Mutating a minibinder against a HigA family antidote protein

The target was an addiction module antidote protein of the HigA family, from Chloroflexota. Proteins of this family are the antitoxins of bacterial toxin-antitoxin pairs.

Target sequence: METRDFGPLHPGEVLLEEFLTPLKISQHQLALAMRVAQQKINDIVRGKRSITPDTALRLAAALGTTPEFWLGLQQEYDLDCARGLFGDRIQMEVSKLLPR

Starting binder, 88 residues: MRRRRRRRRLRRIEIVIKLLRKSGNGDPEAVLRIVSYLLKRLARLMSPFKDFSPSDRRTLKKIKFAIVKLAKRFRRKRRRRRRRRKAA

Co-folded model of the target and the binder:
Amino acid sequence: METRDFGPLHPGEVLLEEFLTPLKISQHQLALAMRVAQQKINDIVRGKRSITPDTALRLAAALGTTPEFWLGLQQEYDLDCARGLFGDRIQMEVSKLLPR
Amino acid sequence: MRRRRRRRRLRRIEIVIKLLRKSGNGDPEAVLRIVSYLLKRLARLMSPFKDFSPSDRRTLKKIKFAIVKLAKRFRRKRRRRRRRRKAA
């Protein structure tokens, strides 16, 4: 639970905390509206499943956002994770081609 | 614990606003519902009895300004959409 207060922000946390909970939409209700298995929504909310373009399109249709909103959240998360896992190594081994 | 949860919540709100602004043209009715919730949540965080650091206060002001701008944008879109539907 302490790891939820730190670390990369998974789009599933945003979906749960800033959409489903305040709008009083259950995961079951969302899954039905999106025509997906409820386990898929549960996995996303728990941070165990990424938002694919298909899922982003379905979320946008159901919730009224754009699909780019959800893919943007996923991109931020993926980059945060990658920086944590590989960032120092990449900085050390990759050559700069353009001066800052 | 209280400061860490508050910071996490502010981070979530910041990125939601950033991406709503960047991603463009969601459904105005749905976006304004989300924005209304965010304003209510921000108002609770800005309670006059809460003690905020200067850094937290700056962050809250920035978020509030961004939400207000976003709300204005989508209110205009909603008005235009409603006028078109009534005219049809």

The site on the target included a loop from Asp5 to Leu9 and a helical stretch bearing the acidic Glu13, Glu17 and Glu18, followed by the nonpolar Phe19, Pro22 and Leu23. It continued through a loop from Gly64 to Thr66 and a helix presenting Glu68, Phe69, Gly72, Leu73, Glu76 and Asp80. The binder met this surface with its first two helices and the loop between them.

All structures and effects described here came from computation, and none was measured in an experiment. Each candidate was made from, and compared with, the best design up to that point, called the reference. Mutations always refer to the binder.

1. Here L19Q kept predicted binding about steady. In the binder's first helix, Leu19 lay against the target's Phe69, Gly72 and Leu73. Glutamine preserved those contacts and added a hydrogen bond to target Glu76. The new bond may have merely offset the cost of placing a polar amide on a nonpolar patch. The starting design remained the reference.

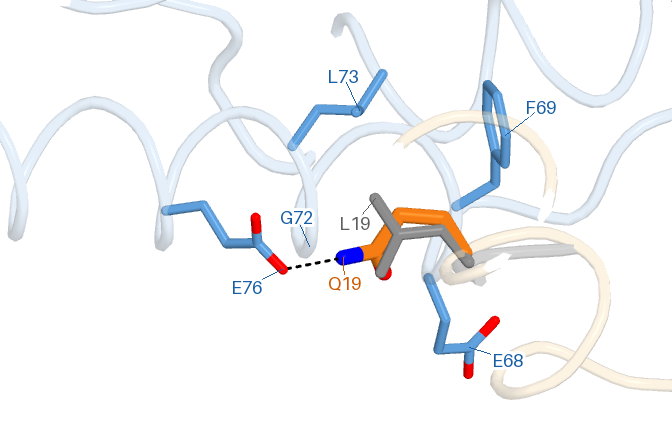
L19Q beside target Phe69, Gly72, Leu73 and Glu76, with the old side chain in gray, the new one in orange and target residues in blue. The close-ups each come from a single predicted structure, whose polar contacts are dashed; the text counts only contacts that most of the models share.

2. I15P, S23N and D27Y together were predicted to be highly unfavorable. Binder Ile15 had rested on target Leu73 and Glu76, while in the binder's loop Ser23 hydrogen-bonded to target Thr66 and Asp27 made a backbone hydrogen bond with target Gly64. The candidate could not be placed reliably on the target, so its new contacts were unknown. Proline tends to break helices, making I15P a plausible cause, but it was not tested alone. The candidate was dropped.

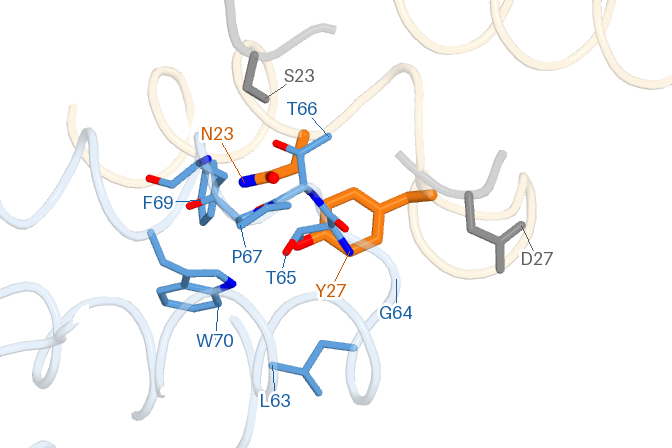
S23N and D27Y, overlaid on the reference pose, near target Gly64, Thr65, Thr66 and Phe69.

3. What happened with V16W, S23L and A30Y was that predicted binding fell sharply. Binder Val16 had touched target Glu18 and Phe69, and Ala30, in the second helix, had sat against target Gly64. Again no trustworthy binding arrangement emerged. All three replacements were bulkier, and leucine could not reproduce the serine's hydrogen bond to target Thr66, so crowding and lost polarity were both possible explanations. None was kept.

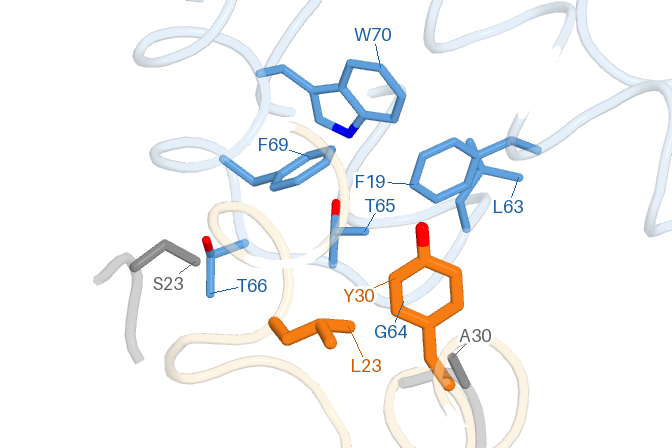
A30Y and S23L, overlaid on the reference pose, near target Phe19, Gly64, Thr66 and Phe69.

4. R8V made predicted binding much weaker. From the first helix, binder Arg8 had hydrogen-bonded to the backbone of target Arg4, Gly7 and Pro8 and formed a salt bridge with target Glu13. A short, uncharged valine can do neither, and the modelled complex became too uncertain to interpret. This single mutation suggested that the arginine was an anchor, and it stayed.

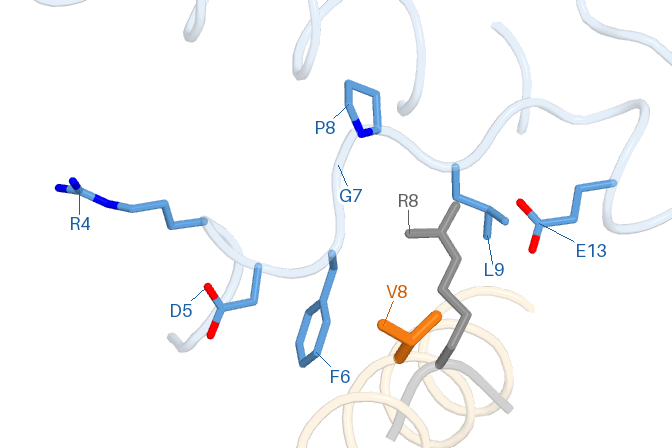
R8V beside the target loop from Arg4 to Leu9 and target Glu13.

5. Predicted affinity following R8A, R11K and L19I turned out lower. Binder Ala8 only touched target Asp5 and Phe6, and Lys11 lost the arginine's bonds to the Gly7 backbone and Asp80 of the target. Ile19 kept the leucine's partners. Binder Arg12 also lost its salt bridge with target Glu18, although Arg9 found a new one with target Asp5. The result fit a need for arginine in this region without isolating any one mutation, and the reference stood.

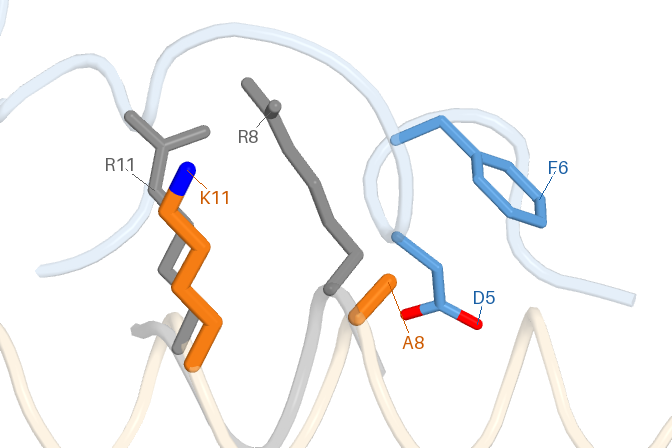
R8A and R11K near target Asp5 and Phe6, with the old binder overlaid on the new pose.

6. Here L20I lowered predicted binding greatly. Both leucine and isoleucine at this first-helix position touched target Phe69, so the contacts did not explain the loss. Isoleucine branches closer to the backbone and may have fitted less comfortably within the helix or against the ring. Even a swap between isomers can matter, and Leu20 was retained.

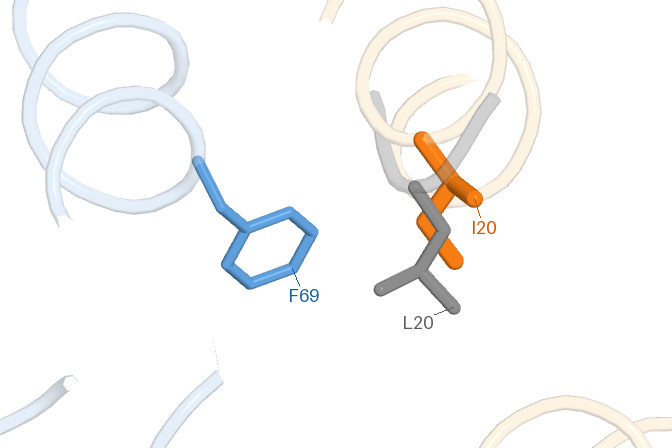
L20I beside target Phe69.

7. G26A was predicted to be favorable for binding the target. Gly26, in the binder's loop, had only grazed target Gly64, Thr65 and Thr66, whereas alanine settled against Thr65. Its methyl group probably filled a small gap, and it may also have made the loop less flexible. This candidate became the reference.

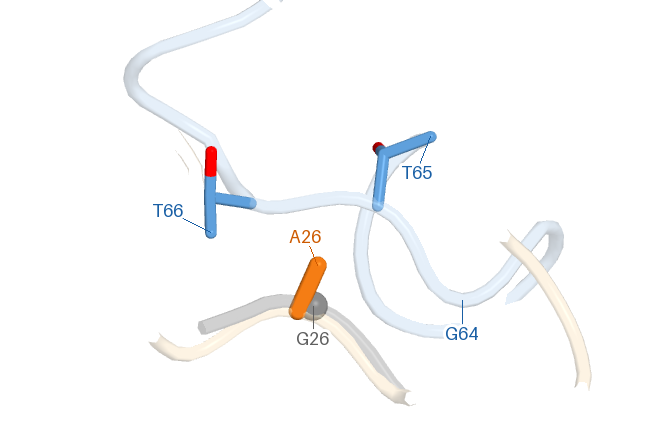
G26A beside target Gly64, Thr65 and Thr66.

8. With I17V, S23H and I34V, predicted binding stayed about where it was. Binder position 17 had no lasting contact with the target in either form, and Val34 touched target Phe19 as isoleucine had. Binder His23 exchanged the serine's hydrogen bond to target Thr66 for close contact with Thr66 and Glu68. That bond therefore appeared replaceable, though opposing effects could have cancelled. The mutations were not carried forward.

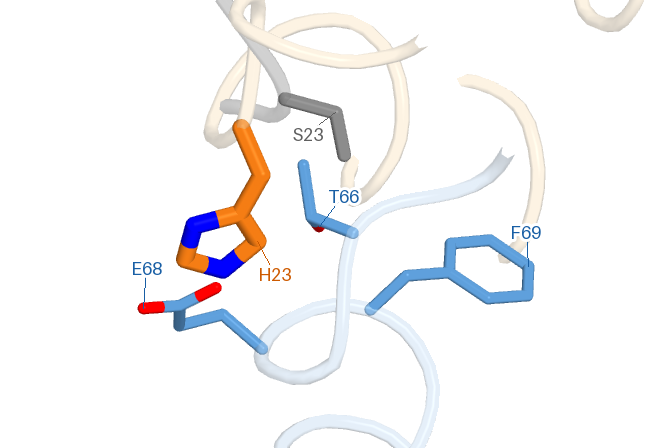
S23H beside target Thr66, Glu68 and Phe69.

9. N25D, D27K and L38Q made predicted binding weaker. Binder position 25 stayed at the fringe of target Thr66. Lys27 kept the backbone hydrogen bond with target Gly64 but lost the aspartate's snug contact there. In the second helix, Gln38 gained a hydrogen bond to target Glu18, while binder Arg41 lost its bond to the backbone of target Glu17. A new hydrogen bond evidently did not guarantee a net gain, and the set was discarded.

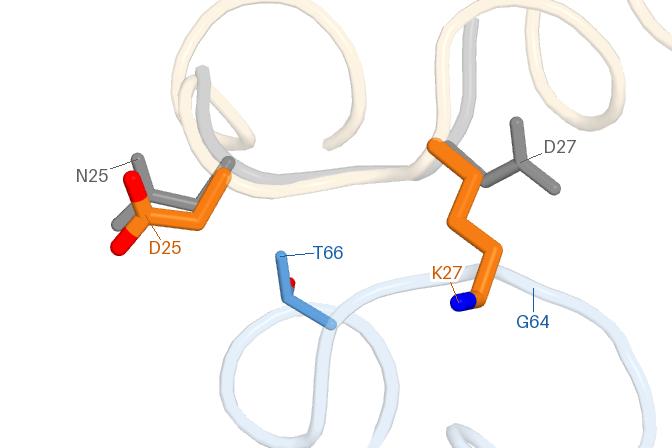
D27K and N25D near target Gly64 and Thr66.

10. Predicted affinity following R11H turned out lower. Binder Arg11 had reached from the first helix to the target's Gly7 backbone and formed a salt bridge with target Asp80. Histidine, shorter and mostly uncharged, held no persistent contact. The loss of reach and charge probably explained the decline, and arginine was kept.

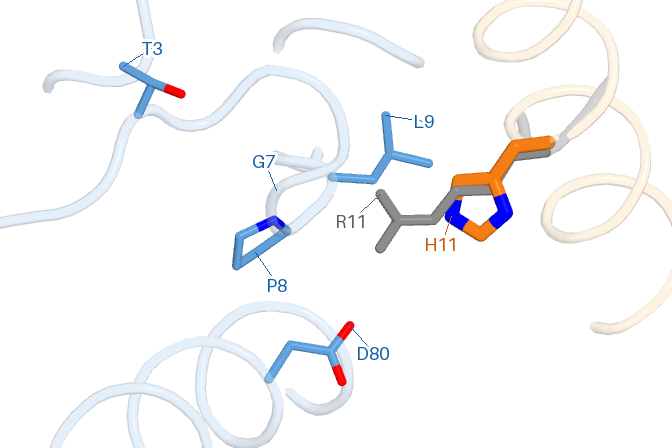
R11H near target Gly7, Pro8, Leu9 and Asp80.

11. Here K18A, A26L and Y37F lowered predicted binding sharply. Binder Ala18 gave up the lysine's salt bridge with target Glu76, which binder Lys22 took over. Leu26 touched target Thr66 instead of Thr65, and Phe37 shifted from target Pro22 to Phe19 and Leu23. Binder Arg12 and Val16 also lost close contact with target Glu18. These changes suggested a shifted interface, with no single mutation clearly responsible. The reference was unchanged.

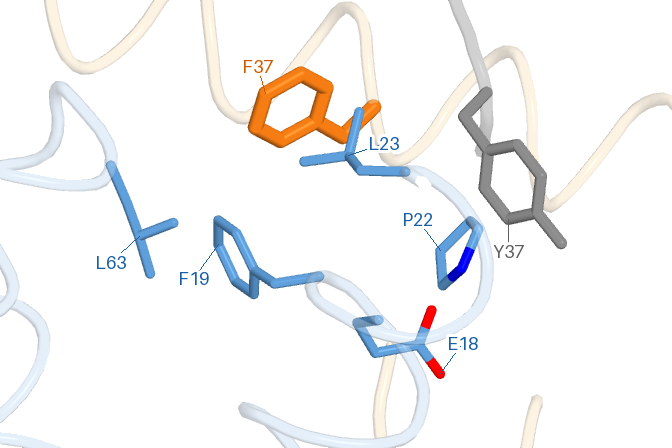
Y37F near target Phe19, Pro22 and Leu23.

12. R4Y, L19I and A30Q were predicted to be strongly unfavorable. Binder Tyr4 still touched target Phe6, and Ile19 kept its neighbors. Gln30 reached target Thr65 and Thr66, hydrogen-bonding to the Thr65 backbone. Meanwhile the binder's loop lost its links from Ser23 to target Thr66, Ala26 to Thr65 and Asp27 to Gly64. The longer glutamine may have pushed the loops apart, although the other mutations could have contributed. The candidate was set aside.

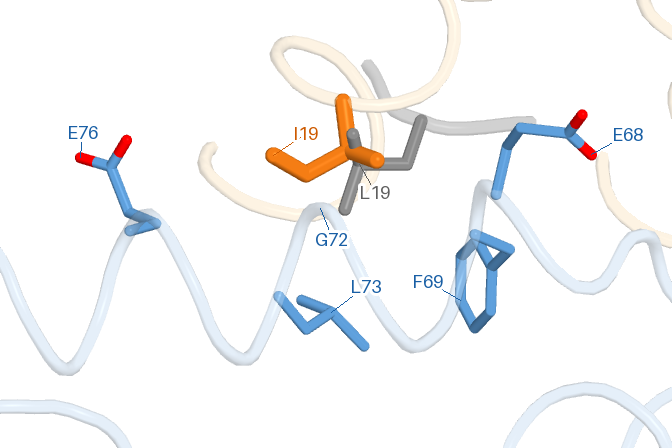
L19I beside target Phe69, Gly72, Leu73 and Glu76.

13. What happened with R33A, P48K and I63V was that predicted binding went up. In the second helix, binder Arg33 had leaned on target Leu23, which alanine only brushed. Binder positions 48 and 63 made no lasting target contact before or after, and Val16 lost its contact with target Glu18. The contacts did not account for the gain, which might have come from the binder's own fold, for example through removal of a helical proline. All three mutations entered the reference.

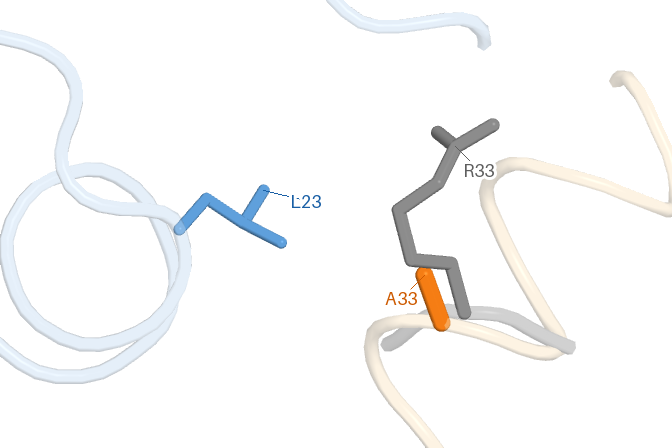
R33A beside target Leu23.

14. M1W, R5K and R41Y made predicted binding weaker. Binder position 1 stayed clear of the target. Lys5 lost the salt bridge that Arg5 had made with target Asp5 in the reference, and Tyr41 lost the arginine's bonds to the Glu17 backbone and Glu18 side chain of the target. Binder Arg9 picked up a salt bridge with Glu18, apparently too little to compensate. The mutations were not kept.

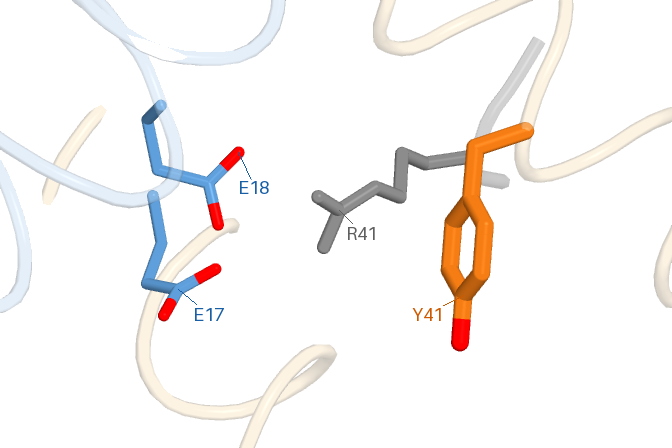
R41Y near target Glu17 and Glu18.

15. Predicted affinity following S23H, Y37K and L70V turned out higher. Binder His23 again lay against target Thr66 and Glu68. Lys37 kept the tyrosine's contact with target Pro22 and added Leu23, plausibly through the nonpolar stem of its side chain. Binder Val70 was away from the interface. Elsewhere, binder Arg9 gained salt bridges with target Glu17 and Glu18, and Ile15 gained contact with target Leu73. Credit belonged to the set, especially as S23H had earlier been part of a neutral candidate. This became the reference.

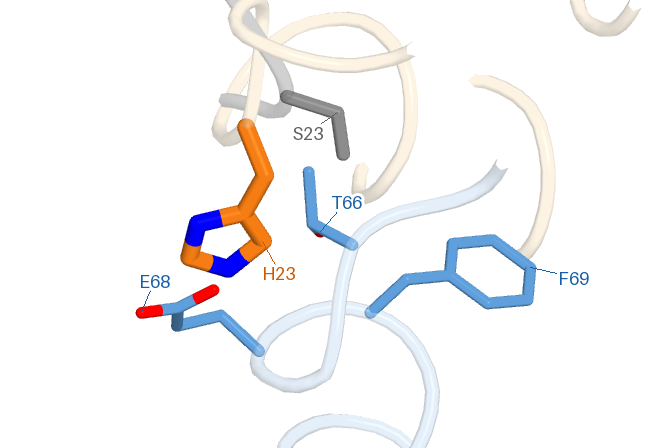
S23H beside target Thr66, Glu68 and Phe69.

16. Here R11H, made on the updated reference, lowered predicted binding. Binder Arg11 now only skimmed target Leu9 and Asp80, so a lost salt bridge could not be the whole explanation. Histidine touched target Thr3 and Leu9, while binder Ile15 moved away from target Leu73 and Glu76 toward Leu9. Across both R11H candidates, the long cationic side chain seemed better suited to this acidic neighborhood. Arg11 stayed.

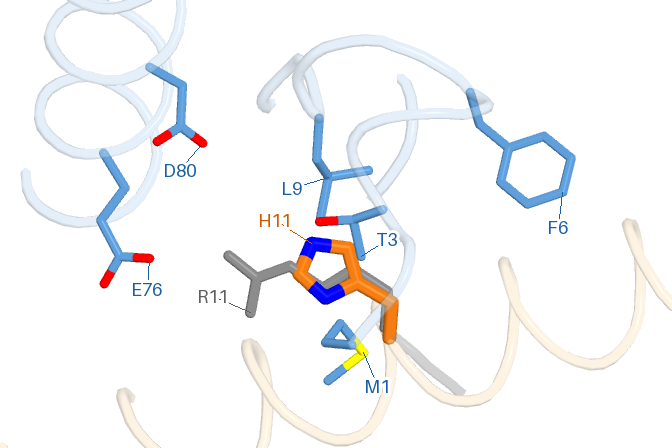
R11H near target Thr3, Leu9, Glu76 and Asp80.

The best design overall was candidate 15, carrying S23H, G26A, R33A, Y37K, P48K, I63V and L70V. It was predicted to bind far better than the starting design, with a confidently modelled interface.

Final sequence: MRRRRRRRRLRRIEIVIKLLRKHGNADPEAVLAIVSKLLKRLARLMSKFKDFSPSDRRTLKKVKFAIVKVAKRFRRKRRRRRRRRKAA

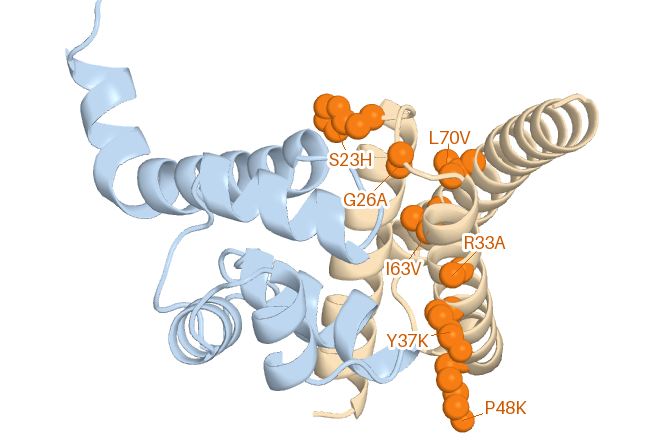
The final complex, with the target in pale blue, the binder in pale orange and side chains that differ from the start as orange spheres.

The predictions favored long, positively charged binder side chains facing the target's acidic residues. Arg8 had the clearest support, linking target Glu13 to the backbone of Gly7 and Pro8, and arginine was also preferred over histidine at position 11. In the final model, binder Arg9, Arg12 and Arg41 engaged the cluster of target Glu13, Glu17 and Glu18, while Lys18 paired with target Glu76.

Binder Ile15, Val16, Leu19 and Leu20 covered the nonpolar patch around target Phe69 and Leu73. Leucine was strongly favored over isoleucine at position 20, whereas position 19 tolerated glutamine. Binder Ile34 and Lys37 covered target Phe19, Pro22 and Leu23. Against the target loop from Gly64 to Thr66, the favored design had small alanines at 26 and 30, a backbone hydrogen bond from Asp27, and histidine at 23, where serine also served.

The predictions argued against shortening Arg8 or Arg11 and against isoleucine at 20. Less certainly, because these came only in combinations, they also disfavored proline in the first helix, bulky residues at 16, 26 or 30, and removal of the positive charge at 18 or 41.